# Nanobody swaps against a Gcp-like domain-containing protein

The target is a Gcp-like domain-containing protein from the Parcubacteria group.

Target sequence: MYLVIDVTTENPQLILYQSKKMIATYSWSGISDLSEKLLVEIDKFLAVNKIKLADVKKFRAKTNPRFMMTSNIVKTTVSILKWANG

Starting nanobody, numbered sequentially rather than by an antibody scheme: DVQLVESGGGLVQAGGSLRLSCAASGFTLYNYYMYWGRQAPGKGREWVSGIISVFGVTAYASSVKGRFTISRDNAKNTLYLQMNNLKPEDTALYYCVKANLDGPRSPYELSDNDYWGQGTQVTVSS

Computed backbone of the complex, before any changes:
Amino acid sequence: MYLVIDVTTENPQLILYQSKKMIATYSWSGISDLSEKLLVEIDKFLAVNKIKLADVKKFRAKTNPRFMMTSNIVKTTVSILKWANG
Amino acid sequence: DVQLVESGGGLVQAGGSLRLSCAASGFTLYNYYMYWGRQAPGKGREWVSGIISVFGVTAYASSVKGRFTISRDNAKNTLYLQMNNLKPEDTALYYCVKANLDGPRSPYELSDNDYWGQGTQVTVSS
Repeated sequence: MYLVIDVTTENPQLILYQSKKMIATYSWSGISDLSEKLLVEIDKFLAVNKIKLADVKKFRAKTNPRFMMTSNIVKTTVSILKWANG
Repeated sequence: DVQLVESGGGLVQAGGSLRLSCAASGFTLYNYYMYWGRQAPGKGREWVSGIISVFGVTAYASSVKGRFTISRDNAKNTLYLQMNNLKPEDTALYYCVKANLDGPRSPYELSDNDYWGQGTQVTVSS
């Protein structure tokens, strides 16, 4: 199972895949408070789908160079989640 | 504004215990990666222990693993470090730190761009 964090637009999106099949998605509006919200939104999304952080074997960031701050937040969050799961 | 206020330091004999507290204000601690750093006299800063608050996932430097326990109380917006079996080499100024996720970083990496508290002194006598 793997998690995609997509911040290519101003509507961040979380997507869960199992064996190339999208099994869940969630989106919210706004990127101005992303550094405060991102970890909590990931926890909520996993909990609603009855998935533990340990069950997520791969993390991917989808970023947009026009949103440099947002891209850095997501890339760093992915690094920390990989560390927490390794 | 972000504020981190450490307390609970003091003088303790080797083998003793202390519990450090860090009262956070201006942000919700639960939302962040938080860590403790320390600086011994005449030495650089050292990463000690970290917690991803929402997941409760913890990690420790090898020098403190098995002796120190990081925790948090979300209702009190407070980070803790329980330090047991203290040794003279644990003598340092201990800092509570809120990790800044706005720039590139790796785990276990200290950053001057993180939000650092003022520190609380721990002195372990032999």

Every structure here is computed, and every verdict on binding comes from a prediction about the interface, not from a measurement.

## N31I, A59L, D102F and P107A

With the starting nanobody as the reference, what happens when hydrophobic swaps go into all three CDR loops?

Result: The mutant ranks worse and has no reliable modelled pose. In the reference, binder N31 hydrogen-bonds to the backbone of target E36, which an isoleucine side chain cannot do. Binder A59 and P107 rest against target W83, and D102 against target M69. Any of these changes could be responsible.

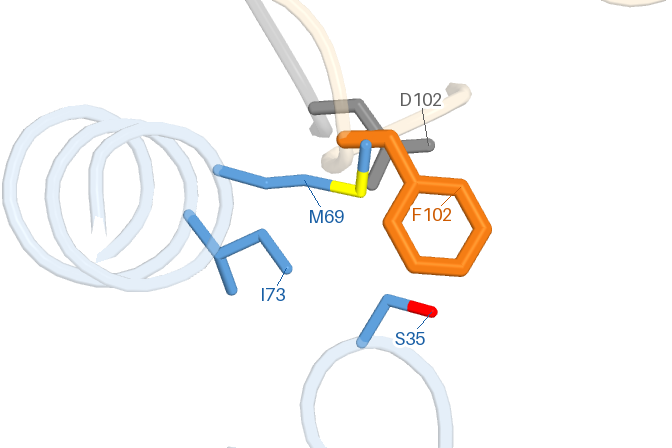
D102F near target S35, M69 and I73, with the old side chain gray, the new one orange and target residues blue. Here and below, any dashes link polar atoms that lie close in one sampled model; a bond that most other predictions lack is treated as absent in the text.

## Y32F, V57I, P104G and Y108D

How do two conservative swaps fare alongside a glycine and an aspartate in CDR3?

Result: Predicted affinity is essentially unchanged, so the reference stays. Binder F32 keeps target E36 and adds S35, while I57 still meets target A84. D108 gives up the tyrosine's hydrogen bond and packing with target W83, and binder R105 leaves target T76. Gains may offset this: the backbones of binder G104 and L101 bond to target T76 and I73, respectively, and framework W47 reaches W83.

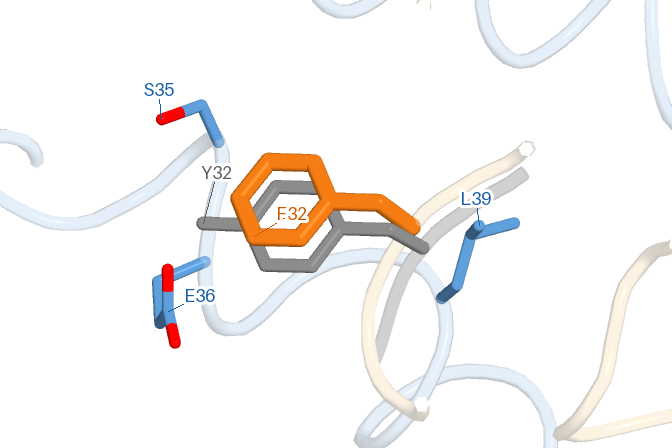
Y32F beside target S35, E36 and L39.

## N31I and F55V

What if CDR1 trades an amide for isoleucine and CDR2 trades a ring for valine?

Result: The calculation strongly disfavors the pair and cannot place the mutant with confidence. Binder F55 normally lies against target D43, L53 and L81, a spread that valine is probably too short to cover. The side-chain bond from binder N31 is also removed, so the cost cannot be apportioned.

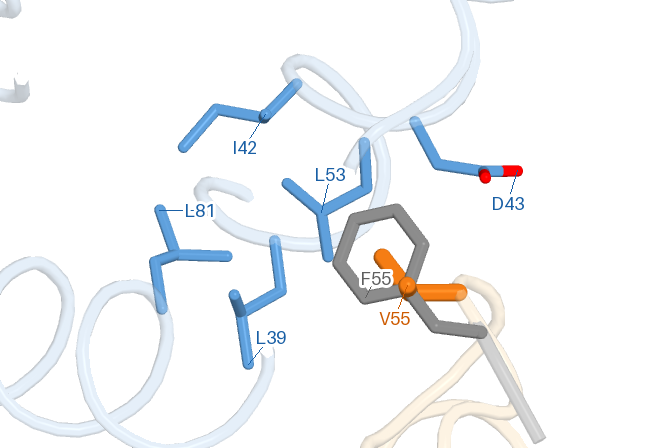
F55V among target L39, I42, D43, L53 and L81.

## Y33F and A59Q

Does it matter if CDR1 loses a hydroxyl while CDR2 gains an amide?

Result: Predicted affinity increases, and this mutant becomes the reference. Binder F33 covers target I80 and W83 just as the tyrosine does. Q59 keeps alanine's contact with W83 and adds a hydrogen bond to its backbone, while binder W47 joins the packing there. The longer, polar side chain is a plausible source of the gain, though neither swap is tested alone.

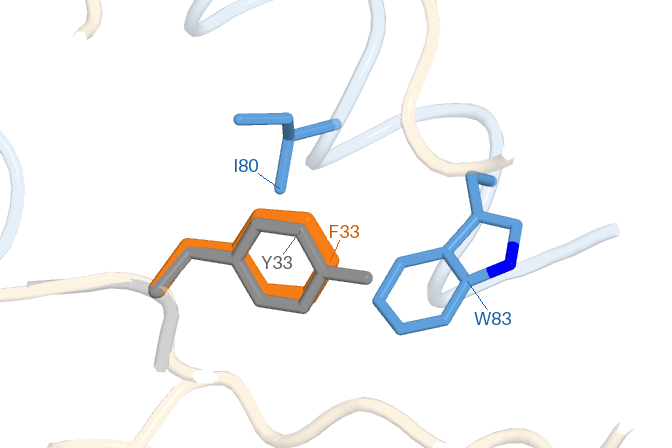
Y33F next to target I80 and W83.

## N31H, I52L and Y108H

Can histidines in CDR1 and CDR3, with a leucine in CDR2, stand in for the present residues?

Result: These swaps are predicted to impair binding and are dropped. Binder H31 keeps target V40 but loses E36. L52 holds target L39 and I80 but loses W83, perhaps because it branches farther from the backbone than isoleucine. H108 preserves both the bond and the packing with W83, so the visible losses lie at the other two sites.

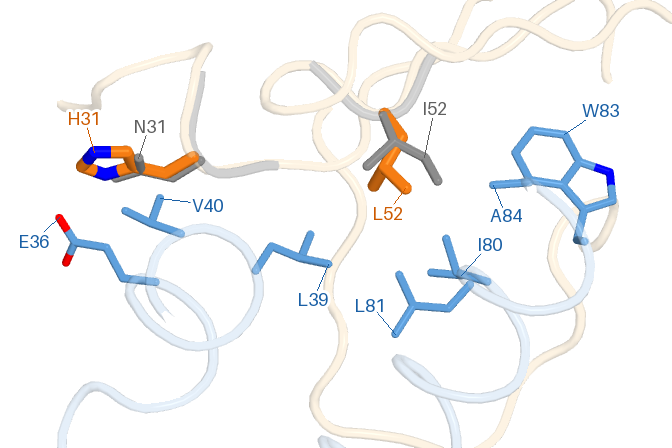
I52L and N31H with target E36, L39, V40, I80 and W83.

## V54P and Y108G

What comes of a proline in CDR2 and a glycine in CDR3?

Result: The mutant ranks about level with the reference, which is retained. Binder P54, compact and nonpolar like valine, keeps target L39 and D43 and adds V40, while binder F55 picks up target I42. G108 only grazes target W83. Either the tyrosine contributes little or the CDR2 gains make up for it.

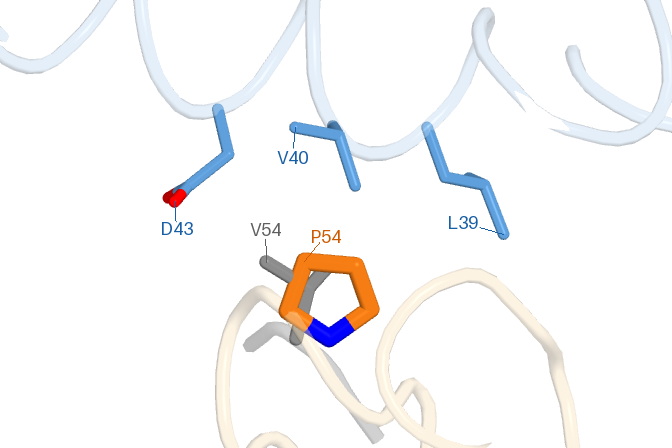
V54P against target L39, V40 and D43.

## F33D, V54I, F55W and L101V

Suppose CDR1 takes a charge, two CDR2 residues grow and a CDR3 leucine shrinks?

Result: Predicted affinity decreases sharply, and no dependable pose emerges. Aspartate replaces the binder ring that covers target I80 and W83, a poor chemical match for those hydrophobic side chains. Larger residues at binder 54 and 55 might crowd target D43, and V101 shortens the side chain facing target T76. These remain conjectures.

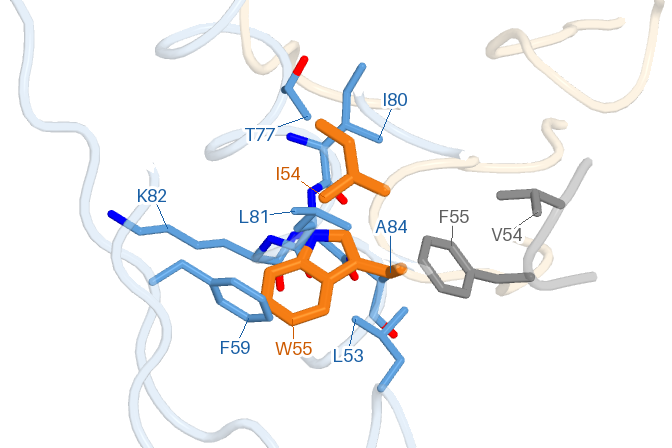
F55W and V54I, with the mutant laid onto the reference's pose, shown with target L53, I80, L81 and W83.

## F33H, V54L, F55I and Q59H

How does the binder fare with histidines at 33 and 59 and new aliphatic residues at 54 and 55?

Result: It ranks far worse, with its placement uncertain. In the reference, binder F33 and Q59 engage target W83, and V54 and F55 meet target D43 and nearby leucines. Losing both phenyl rings may weaken the two patches at once, since histidine is more polar and isoleucine is not flat.

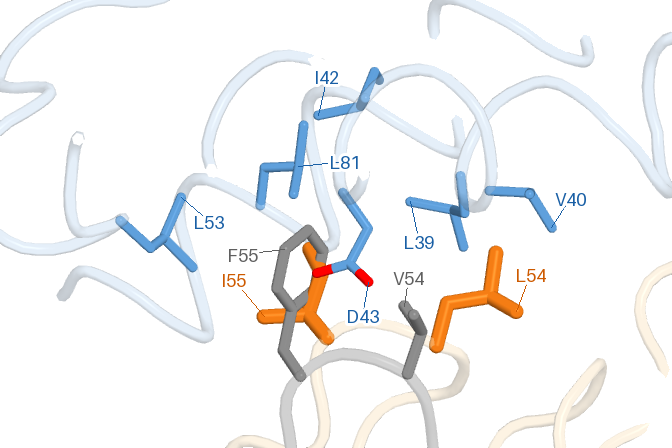
F55I and V54L near target L39, V40, D43, L53 and L81.

## F33Y, R105P and P107F

What if tyrosine returns to CDR1 while CDR3 gains one proline and exchanges another for phenylalanine?

Result: The calculation disfavors this mutant by a wide margin. Binder Y33 keeps target I80 and W83, P105 keeps target T76, and binder N31 gains a bond to target E36. F107, however, loses proline's hold on target S79, I80 and W83. The compact ring may fit where a larger one cannot, or the shifted proline may reshape the loop.

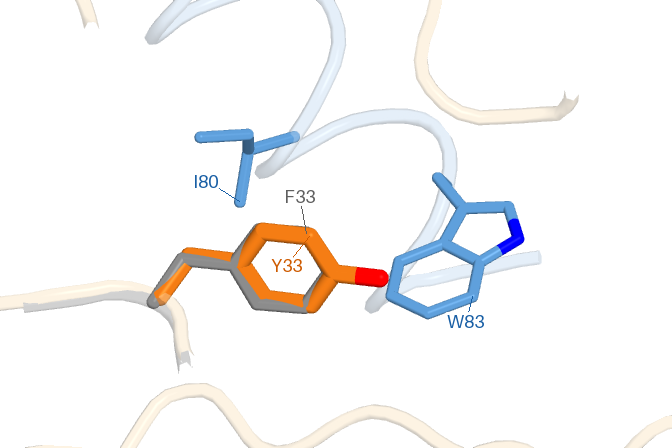
F33Y beside target I80 and W83.

## Y32Q, F55L, L101M and P107N

What follows from replacing three ring-bearing residues and putting methionine at 101?

Result: Predicted affinity falls. Binder L55 retains target D43 and L53, M101 extends from target T76 to T77 and I80, and Q59 bonds to the backbone of target A84. Against that, Q32 scarcely reaches target E36, and N107 keeps W83 but loses S79 and I80. Binder N31 and I52 also slip from target E36 and L39, respectively. The losses apparently outweigh the gains.

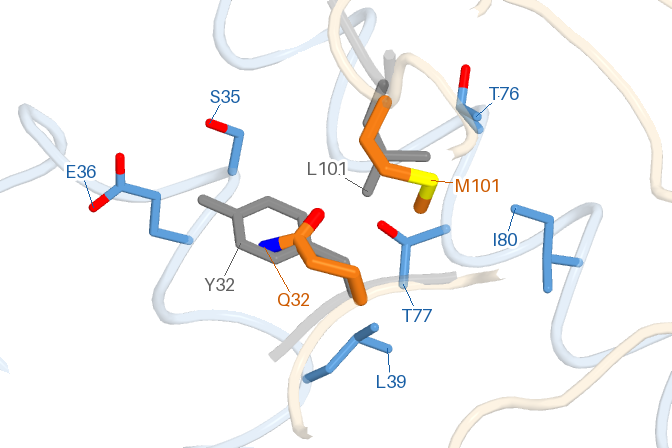
L101M and Y32Q with target S35, E36, T76, T77 and I80.

## F33Y, F55L and S106D

How does an aspartate in CDR3 combine with tyrosine at 33 and leucine at 55?

Result: The mutant is predicted to bind much more weakly, and its pose is unresolved. Binder S106 only brushes target S79, so aspartate adds charge at the edge of the interface, while L55 removes the ring beside target L53. Tyrosine at 33 contacts the target well in the starting design, making it the least likely cause.

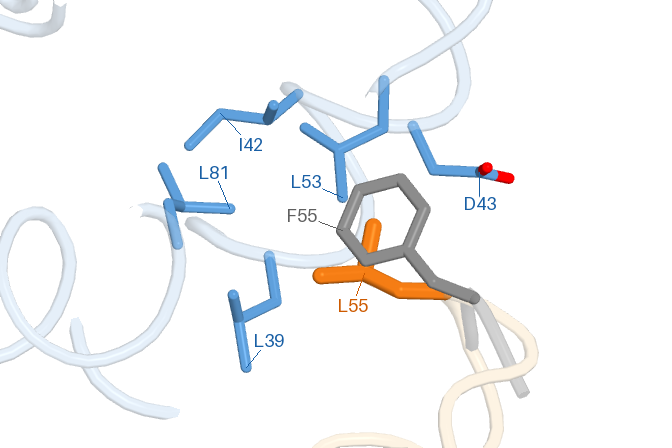
F55L among target L39, I42, D43, L53 and L81.

## Y32D and Y108D

What happens when tyrosines in CDR1 and CDR3 both become aspartate?

Result: The pair ranks worse. Binder D32 and its neighbor N31 lose their packing against target E36, plausibly because the two carboxylates repel. D108 gives up the bond to target W83 and hardly touches it. A new bond from binder D102 to target S35 evidently does not compensate.

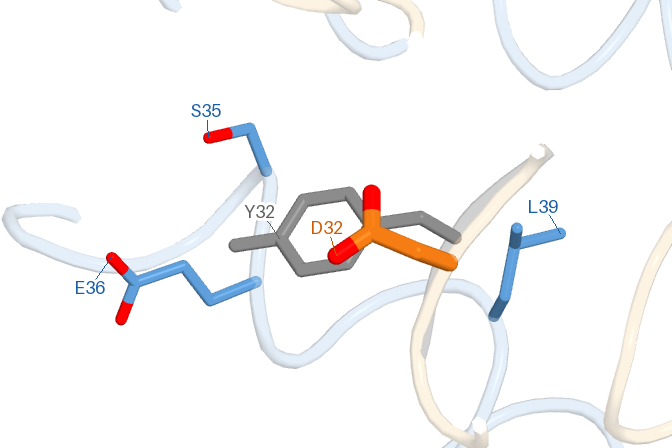
Y32D near target S35, E36 and L39.

## Y32F, Q59A and L101P

What if alanine returns to 59, with phenylalanine in CDR1 and proline in CDR3?

Result: The calculation favors the reference over this mutant. Binder F32 and P101 keep their old partners and reach target S35, and P101 adds a backbone bond with target I73. But A59 cannot make glutamine's bond to target W83, and binder W47 loses W83 too. This fits a useful role for Q59 without isolating it.

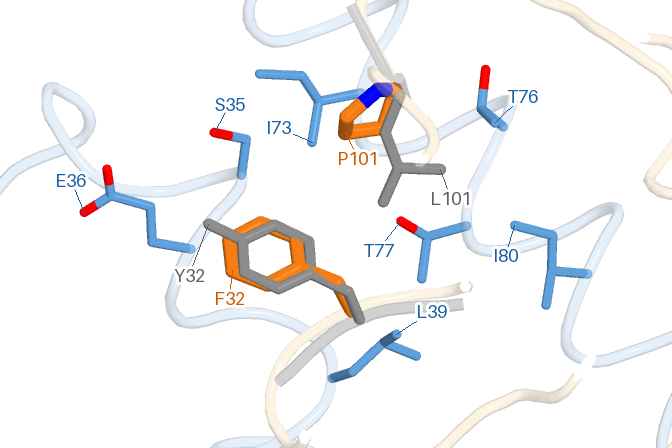
L101P and Y32F with target S35, E36, I73 and T76.

## Y30W, F33M, F55L and P107M

Can flexible hydrophobic chains replace three rings while position 30 grows to tryptophan?

Result: Predicted affinity drops steeply, and the model finds no trustworthy pose. Binder Y30 only skims target V40 and D43, but F33 and P107 both lie against target I80 and W83, and F55 against L53. Keeping these positions hydrophobic is not enough here, which suggests that shape matters too.

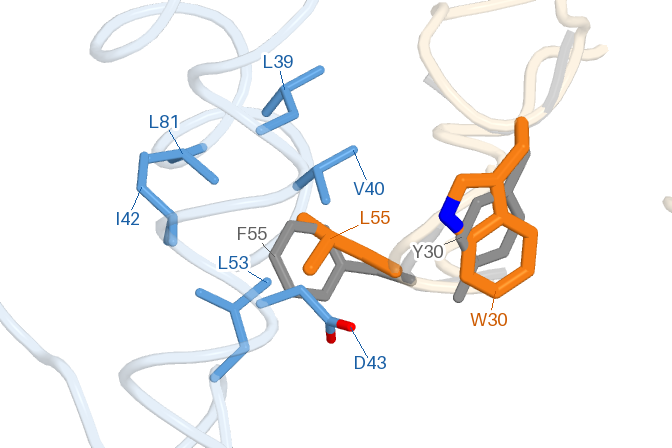
F55L and Y30W near target L39, V40, D43, L53 and L81.

## T58M, D102K, G103Y and Y108I

What does a charge reversal in CDR3 do, together with three other side-chain changes?

Result: The swaps are predicted to improve binding, and all four enter the new reference. Where aspartate has only glancing contact, binder K102 lies along target M69 and I73, and its backbone bonds to N72. Lysine's long aliphatic stem may suit this surface. I108 still leans on target W83 without a hydrogen bond, and binder F55 gains target I42. Y103 loses glycine's backbone bond to target T76, and M58 makes no lasting contact.

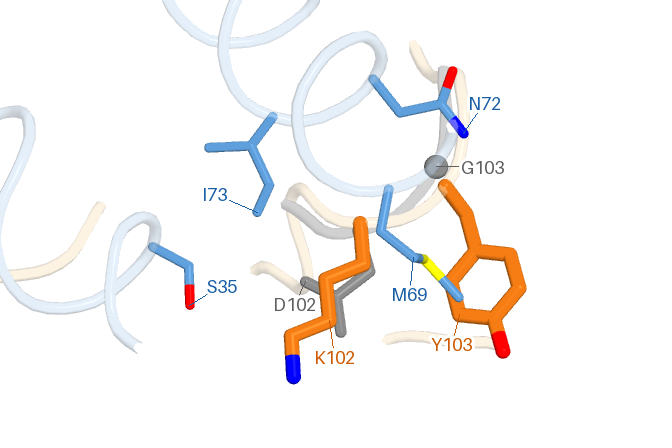
D102K and G103Y with target S35, M69, N72 and I73.

## Y32N, F33Y and P104G

How do an amide and a restored tyrosine in CDR1 work with a glycine in CDR3?

Result: This mutant ranks better and takes over as the reference. Binder N32 replaces tyrosine's packing with a hydrogen bond to target E36, and binder K98 forms a salt bridge to the same glutamate. The smaller residue may make room for that pairing. Y33 keeps target I80 and W83, while G104 relaxes proline's contact with target N72.

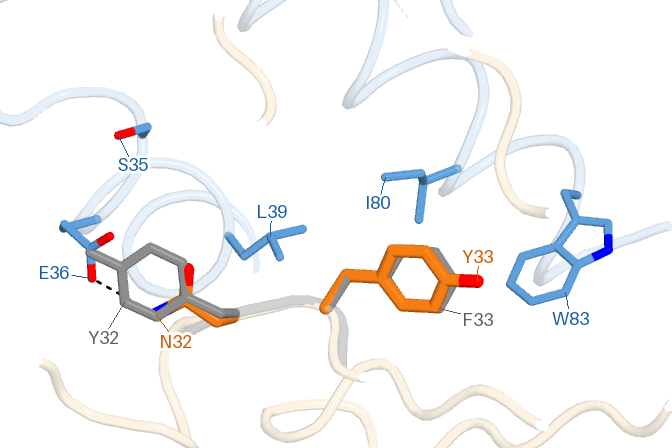
F33Y and Y32N with target S35, E36, I80 and W83.

## R105G and I108D

What if CDR3 gives up an arginine and gains an aspartate?

Result: A large decrease in affinity is predicted. Binder G105 largely loses target T76, and D108 sets a charge against target W83, although binder L101 gains S35 and a backbone bond to T76. An earlier mutant with D108 and no R105 contact ranks level with its reference, so contacts alone do not explain the size of this drop.

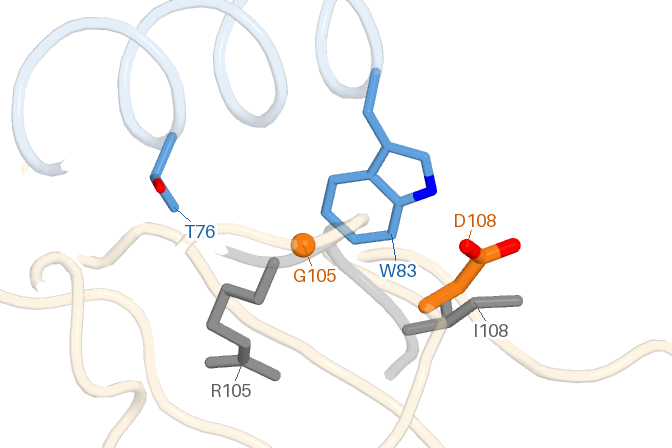
R105G and I108D beside target T76 and W83.

## F27R, N31I, Y33F and F55W

How do three CDR1 swaps fare with a tryptophan in CDR2?

Result: They are strongly disfavored by the calculation. Binder W55 adds target L39, I42 and a bond to D43, F33 keeps its partners, and R27 stays peripheral. But I31 loses both V40 and the backbone bond to target E36, binder N32 loses its E36 bond, and I52 leaves L39. The weakened CDR1 attachment probably outweighs the larger ring's contacts.

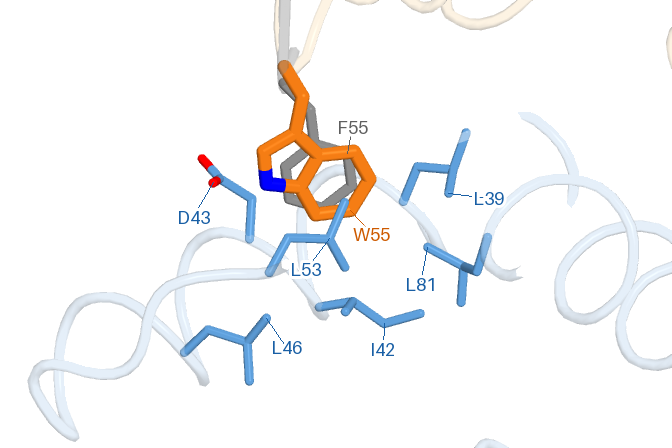
F55W among target L39, I42, D43, L53 and L81.

## N32Q and L101V

Does it matter if one side chain lengthens by a carbon and another shortens by one?

Result: The mutant ranks worse, and the reference stands. Binder Q32 still bonds to target E36. V101 keeps target I73 and T76, including the backbone bond, and adds S35, while binder K102 gains S35 and M69. The contacts do not account for the decline.

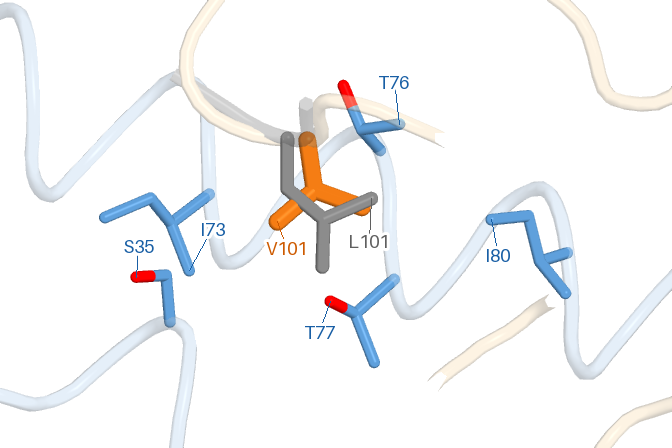
L101V with target S35, I73, T76, T77 and I80.

## The design and its target

The best design is the reference established by Y32N, F33Y and P104G. It ranks far better than the start and has a confidently predicted interface. Its net swaps are Y32N, T58M, A59Q, D102K, G103Y, P104G and Y108I.

Final sequence: DVQLVESGGGLVQAGGSLRLSCAASGFTLYNNYMYWGRQAPGKGREWVSGIISVFGVMQYASSVKGRFTISRDNAKNTLYLQMNNLKPEDTALYYCVKANLKYGRSPIELSDNDYWGQGTQVTVSS

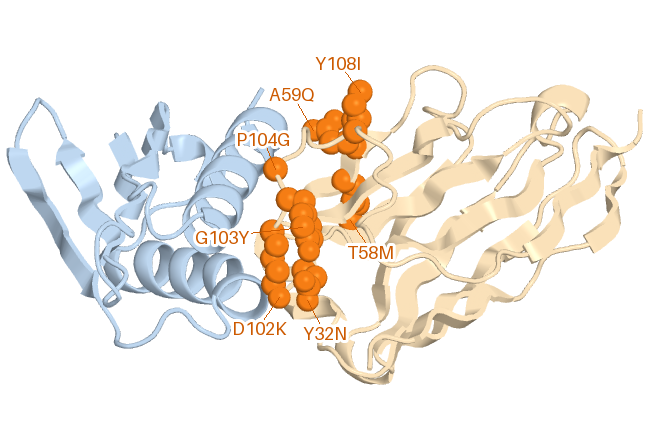
The whole final complex, with the target pale blue, the binder pale orange and side chains that differ from the start as orange spheres.

The predictions favor a largely hydrophobic cover for target I80 and W83: tyrosine or phenylalanine at binder 33, isoleucine at 52 and proline at 107, supported by W47, Q59 and I108. Q59 packs against W83 in the final model, without its earlier hydrogen bond. Position 108 is more permissive and need not donate a bond.

Around target L39, D43, L53 and L81, they favor a compact nonpolar residue at binder 54 and phenylalanine at 55. Target E36 is best served by polar partners: binder N31 for its backbone, N32 as a further hydrogen-bonding partner and K98 for its charge. Along target N72, I73 and T76, the preferred CDR3 combines the long side chains of L101, K102 and R105 with backbone hydrogen bonds.

The predictions argue against an acid at binder 32, a nonaromatic residue at 33, and replacing N31, F55, L101 or P107. Because every mutant combines swaps, these are patterns rather than isolated effects, and added contacts alone do not guarantee higher predicted affinity.